The target is a phosphoadenosine phosphosulphate reductase domain-containing protein.

Target sequence: MNKVERANRYIDLIRVKSNEALLFLSLGKDSLVLLDLIYPKFDRIVCVFMYFVKDLEHINRWINWTKAKYPKIEFVQVPHWNLTYILRGGMYCVPNPKVKLLKLADVVKAMQLTHRIYYTFLGMKKADGMNRRLMLKGYEVNGYENNGMVYPLADWTQKDILACMKQHNLPEPVRYSLKASSGVGFNLDCMLWMEKNYPQDLQRIYKVFPMAERILWEHKQKQ

Starting minibinder sequence: MSDEYEKERLMLLKEYVAKVHDIGMSGRSQKAAAGAIEDLEEWYDEKLAAIIKKHIALEAAEDG

Predicted structure:
């Protein structure tokens, strides 16, 4: 059984229980592949995008492309939970200790209650790192489902993702510079790309995270 | 407290975080942004208190 067939088997186990699904869509490769796999199987799909900086032009282009390719989806944007930890602690900004914390579990619960959907799809893989491997290994016995959280790509590698994207004619997304899983900061390659191709997006980022400008400045001093 | 209370509380918290983000995006001075966040903290507290009062009253009516 190839990786796509195995993932579809896991998805079908959920489809027996529900004709609706939530999907946390980061607009990265894994989440796009997962959207493509679940799209034909569910009657209603609510895609949740968690932003660190809202209204970035390069991201809006991907959102519009996604909505055009998958017209059935409902698309919702909410603040990323980790944004509150960053703003409170002062990562690339002046710390504000009064900022109230939002947890991932809060976002998941808010979306489940608001949209009345229990089963929530995530593009996490064991190959993403040791913590993901340990967590997901325990879920295999239940088809990579635990308390409504569903991980159909759990046993995929990055090579499997890229192969699926090629076979399904999915374009490779531009990386989102503020990755949720790291919670730590800015990818230099993404910032250099934005400086060249979307300089206004970089300026929008600096409004929220003024000290992030130092990352590019320090890199350019080394050149 | 009920699922409806939890929904309202979490939606308020989500809205609060969105408003903090929007203050950061506004381009206003650091002093003006700090003042706006102070007003937002008061707004959040008032909204949360109203939600709590509503659901305490609903629970009392259901128990009675």

All structures and binding outcomes here come from computation, not from experiment.

The first candidate combines K7F, Y16E and Y44D. In the starting binder, Lys7 on helix 1 rests against target Leu113 and Thr114. Binder Tyr16 (helix 1) and Tyr44 (helix 2) both contact target Lys100, and Tyr16 also hydrogen-bonds to its backbone. Predicted affinity falls, so the starting design remains the incumbent. The variant has no reliable binding pose. Two short acids may be poor replacements for rings lying along the lysine, but the three effects cannot be separated.

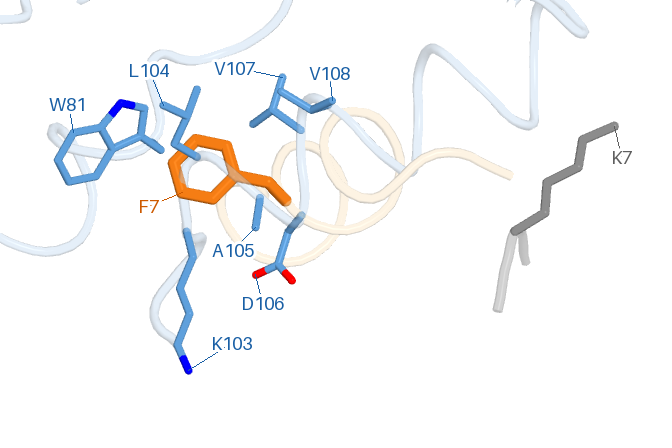
K7F overlaid on the earlier pose near target Trp81 and Lys103 through Val108, with the old side chain gray, the new one orange and target residues blue. Dashes in these pictures mark polar contacts in a single prediction; the text goes by what most predictions agree on, which may be fewer bonds.

V17A trims a helix 1 valine that sits among target Pro79, Thr84 and Leu102. This candidate scores below the incumbent. Its placement is uncertain, but alanine probably leaves unfilled a largely nonpolar space that the branched valine occupies.

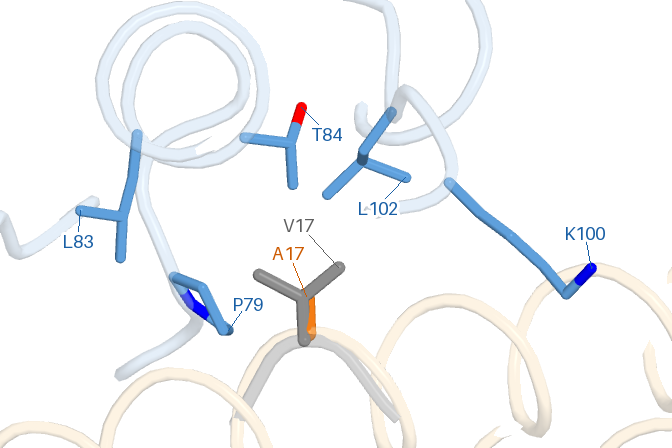
V17A with target Pro79, Leu83, Thr84 and Leu102.

E6W puts a large aromatic group on helix 1, where the binder's glutamate touches target Leu113. The substitution is expected to reduce affinity. No dependable contacts emerge to explain why, though a neighboring leucine seems insufficient reason to add hydrophobic bulk.

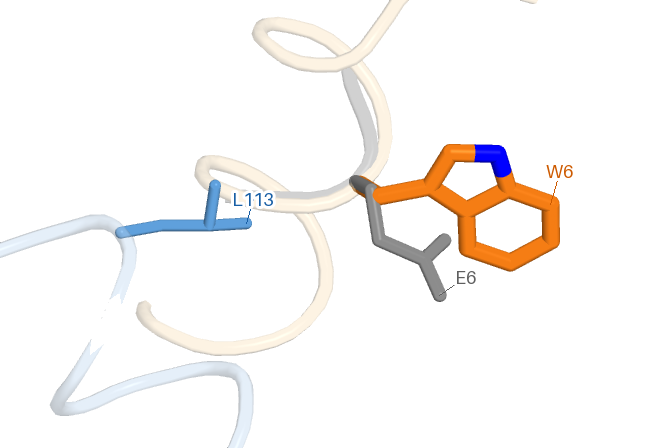
E6W overlaid on the earlier pose beside target Leu113.

L13W, A18V and G24W enlarge three helix 1 residues. Binder Leu13 lies against target Leu102, while binder Ala18 grazes target Tyr51 and Pro79, and binder Gly24 just reaches target Lys207 and Val208. Predicted affinity falls, and the binder finds no convincing position. Crowding is plausible, although it cannot be traced to one substitution.

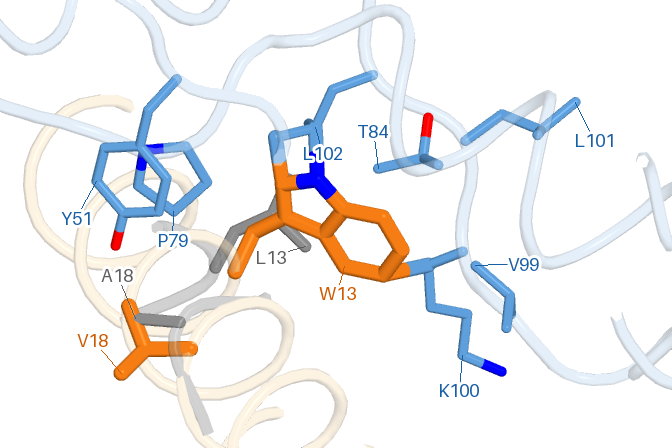
L13W and A18V with target Tyr51, Pro79, Thr84 and Leu102.

The next candidate carries L10Y, Q30K and Y44F. Binder Leu10, on helix 1, meets Asp106, Lys109 and Ala110 of a target helix. On binder helix 2, Gln30 brushes target Val94 and Tyr44 leans on target Lys100. The combination scores below the incumbent. Without a trustworthy pose, the added ring, added charge and lost hydroxyl all remain possible causes.

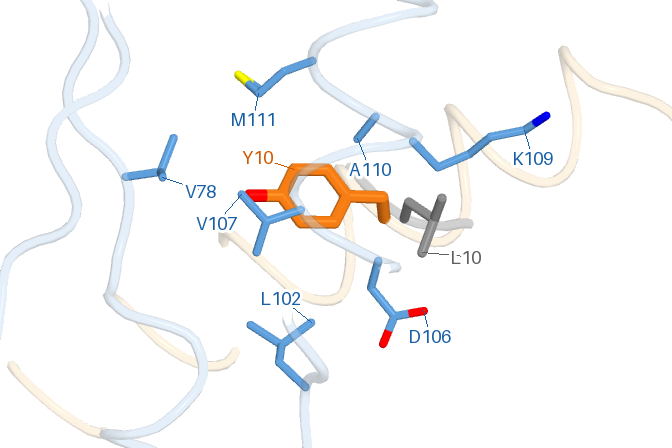
L10Y with target Leu102, Asp106, Lys109 and Ala110.

L13W now appears alone, replacing the binder leucine that contacts target Leu102. Predicted affinity falls. The tryptophan cannot be placed reliably, but its broad, rigid ring probably fits this spot less well than a compact aliphatic side chain.

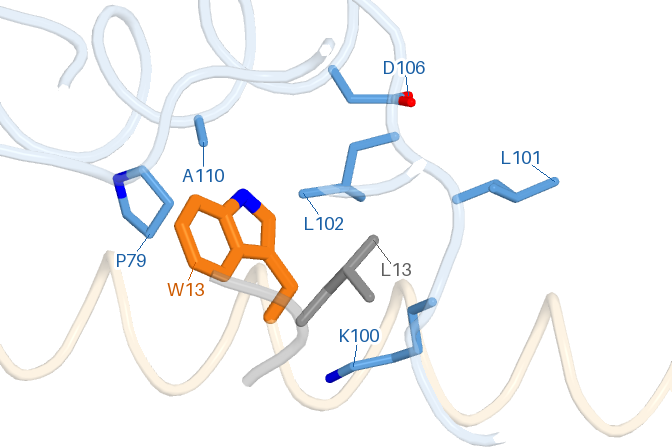
L13W with target Pro79, Leu102, Asp106 and Ala110.

H21I, M25Q and E41D alter both binder helices. On helix 1, His21 nestles among target Tyr51, Val53, Lys54 and Leu83 and hydrogen-bonds to the Lys54 backbone, while binder Met25 contacts target Val53, Arg204 and Val208. On helix 2, Glu41 touches target Lys98 and forms a salt bridge with target Lys100. Together the substitutions are expected to reduce affinity. The new geometry is unresolved, but losing a hydrogen-bonding ring, making a nonpolar contact polar and shortening an acid could each contribute.

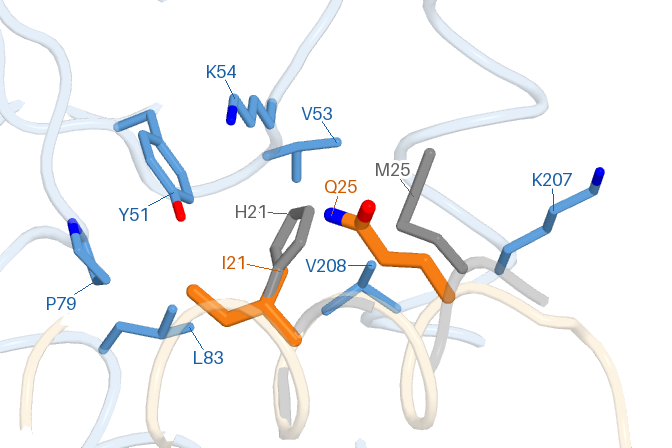
H21I and M25Q overlaid on the earlier pose, with target Tyr51, Val53, Lys54 and Val208.

H21F changes only the binder histidine that sits by target Tyr51, Val53 and Leu83 and bonds to the backbone of target Lys54. The candidate scores below the incumbent and has no well-defined pose. Phenylalanine keeps a ring but, like isoleucine, lacks polar side-chain atoms, which suggests that this site values histidine's hydrogen bond as well as its shape.

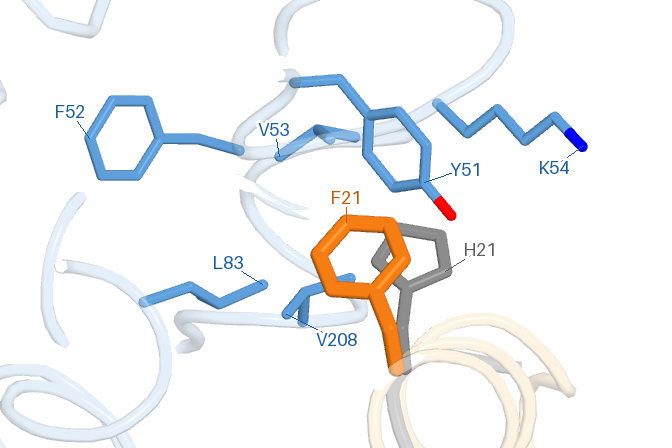
H21F with target Tyr51, Val53, Lys54 and Leu83.

D3L, K7L and Y16D all lie on helix 1. Binder Asp3 and Lys7 share target Leu113, with Lys7 also reaching target Thr114, and binder Tyr16 holds target Lys100 through packing and a backbone hydrogen bond. Predicted affinity falls. The contacts are too uncertain to show whether the leucines add anything, and losing the tyrosine is one plausible cost.

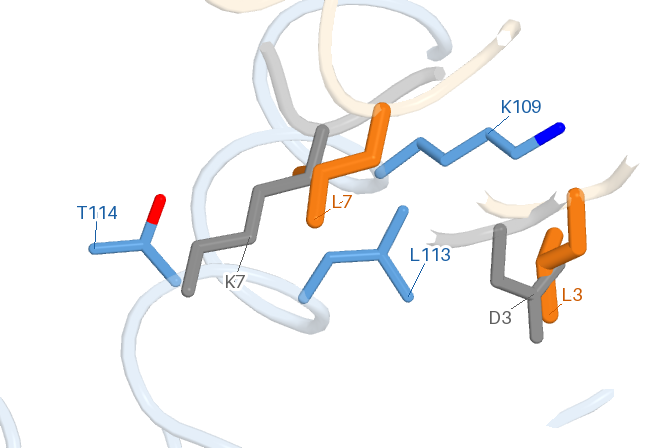
K7L and D3L with target Lys109, Leu113 and Thr114.

Y44E replaces the helix 2 tyrosine that rests on target Lys100. This substitution is expected to reduce affinity, and no reliable arrangement emerges. Glutamate could in principle pair with the lysine, but a ring against the lysine's hydrocarbon stem may be worth more here than an opposite charge.

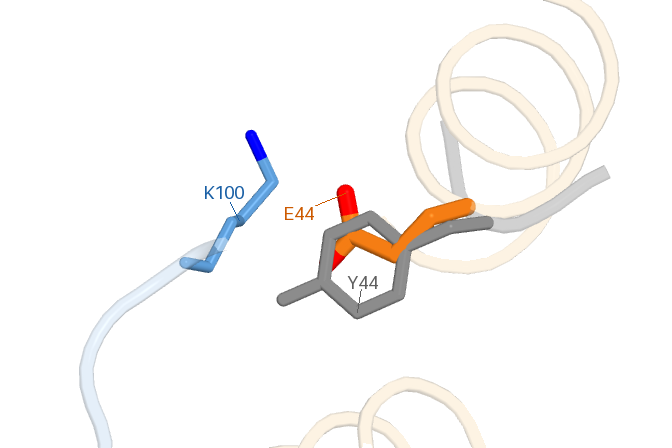
Y44E beside target Lys100.

K7R keeps the positive charge of the binder lysine that touches target Leu113 and Thr114. Predicted affinity rises sharply, and this candidate becomes the incumbent. Arg7 meets the same two target residues, while binder Ala18 now settles against target Pro79. The broader guanidinium group may help seat helix 1, but such modest contact changes do not explain the size of the gain.

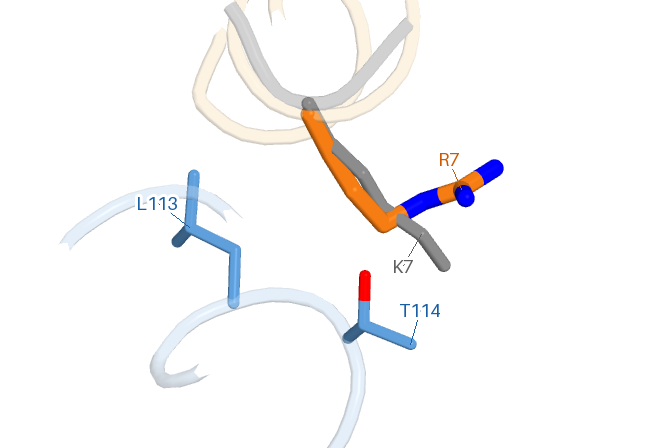
K7R with target Leu113 and Thr114.

With Arg7 carried forward, Y16Q, E41Q and Y44E change three binder residues around target Lys100. In the incumbent, Tyr16 and Tyr44 lie against that lysine and Glu41 forms a salt bridge with it. Tyr16 also hydrogen-bonds to the target backbone at Lys98 and Lys100. The candidate scores far below the incumbent and cannot be positioned with confidence. Removing both rings and the existing salt bridge probably loosens the hold on this target loop.

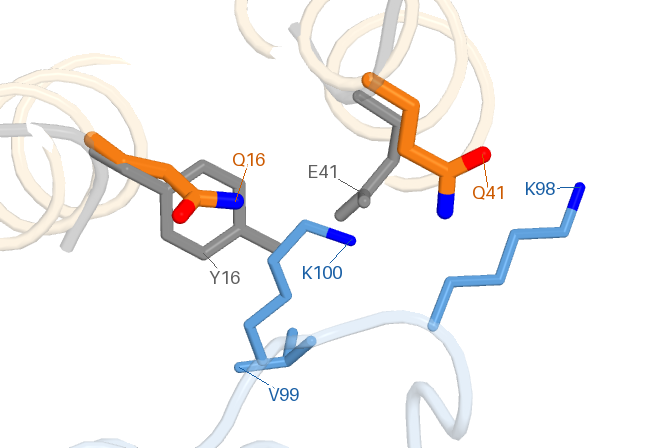
E41Q and Y16Q overlaid on the earlier pose, with target Lys98, Val99 and Lys100.

A33K, E41N and Y44H all fall on binder helix 2. Ala33 has no lasting target contact, while Glu41 pairs with the charge of target Lys100 and Tyr44 rests against it. The set is expected to enhance affinity, and all three join Arg7 in the new incumbent. Binder Lys33 hydrogen-bonds to the backbone of target Lys207. Binder Asn41 bonds to the backbone of target Lys98 and, like binder His44, contacts target Lys100.

Elsewhere on the binder, Asp45 takes over the salt bridge to target Lys100, Glu38 gains packing against target Lys98, and Lys14 reaches target Pro79, although Tyr16 loses its bond to the Lys98 backbone. The benefit plausibly comes from adding backbone hydrogen bonds while keeping a ring and an acid beside Lys100, but no single substitution can be credited.

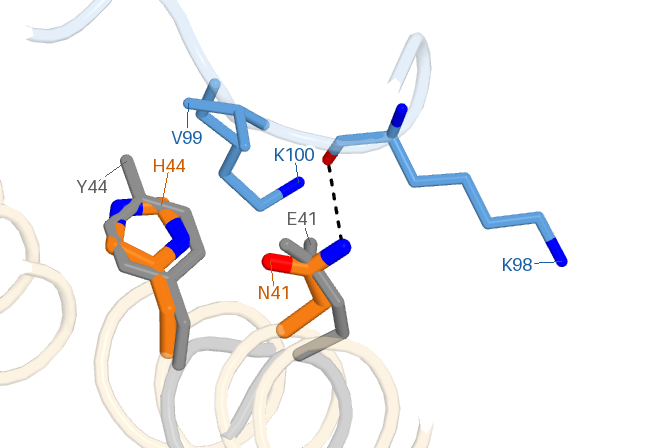
E41N and Y44H with target Lys98, Val99 and Lys100.

M25F replaces the helix 1 methionine, which in this incumbent lies across target Arg204, Lys207 and Val208. Predicted affinity falls steeply. Phe25 keeps those partners and adds target Val53, so the contacts do not account for the loss. A flexible methionine may follow this surface better than a rigid ring.

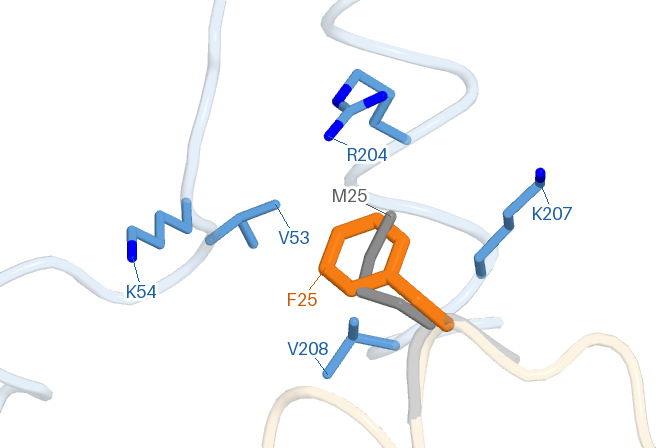
M25F with target Val53, Arg204, Lys207 and Val208.

A18L, K33A and E38D come next. Binder Ala18 sits against target Pro79, binder Lys33 bonds to the backbone of target Lys207, and binder Glu38 both contacts and forms a salt bridge with target Lys98. This candidate scores far below the incumbent. Leu18 only skims target Tyr51 and Pro79, Ala33 has no stable partner, and Asp38 keeps the salt bridge without the packing. Binder Met11 and Lys14 also lose touch with target Thr114 and Pro79, respectively. The leucine may push helix 1 outward, though the helix 2 losses could matter as much.

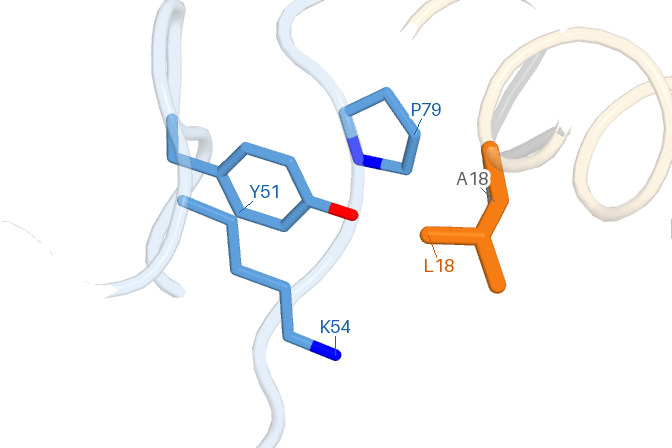
A18L with target Tyr51, Lys54 and Pro79.

L10Y, L13R and H21F run along binder helix 1. Leu10 contacts target Asp106, Lys109 and Ala110, and Leu13 contacts target Leu102. Binder His21 meets target Tyr51, Val53 and Lys54, with a hydrogen bond to the Lys54 backbone. The substitutions are expected to reduce affinity greatly, and the modelled binder adopts a different pose. Tyr10 has no consistent partner, and Phe21 lies on target Arg116, Ile117 and Tyr118. Binder Arg13 hydrogen-bonds to target Asn19 and the backbone of target Arg15 and Val16, close to the like charge of Arg15. These contacts probably reflect the loss of a helix face that fitted the original site.

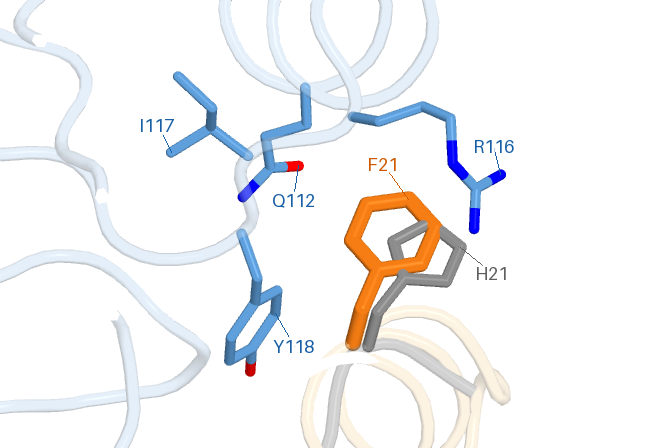
H21F with the old binder overlaid on the new pose, near target Gln112, Arg116, Ile117 and Tyr118.

The best design overall carries K7R, A33K, E41N and Y44H. It scores far above the start, and its interface is predicted with confidence.

Its sequence: MSDEYERERLMLLKEYVAKVHDIGMSGRSQKAKAGAIEDLNEWHDEKLAAIIKKHIALEAAEDG

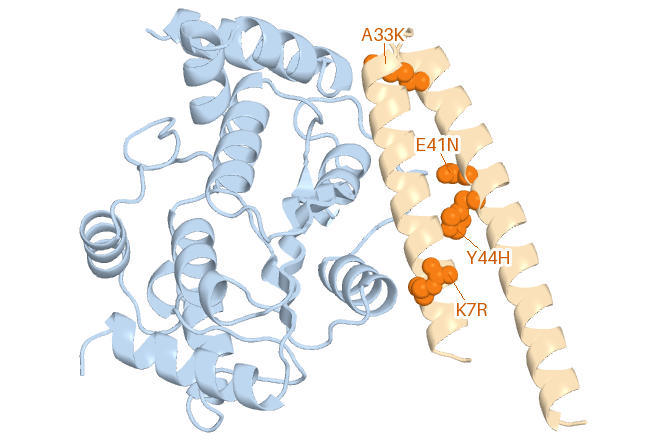
The whole final complex, with the target pale blue, the binder pale orange and the side chains that differ from the start as orange spheres.

The predictions favor a binder whose helix 1 presents modestly sized nonpolar side chains: Leu10 by target Ala110, Leu13 and Val17 around target Leu102, a small Ala18 against target Pro79, and a flexible Met25 by target Val208. Binder position 21 is best served by histidine, a ring that can hydrogen-bond to the backbone of target Lys54. At binder position 7, arginine is strongly preferred to lysine beside target Leu113 and Thr114.

Around target Lys98 and Lys100, they favor a mixture on the binder: rings at Tyr16 and His44, backbone hydrogen bonds from Tyr16 and Asn41, and acids at Glu38 and Asp45. Binder Lys33 adds a bond to the backbone of target Lys207, though it, Asn41 and His44 are supported only as a group. The predictions argue against large aromatic groups at binder positions 6, 13 and 25, against shrinking Val17 or making position 21 nonpolar, and against trading the rings beside target Lys100 for acids.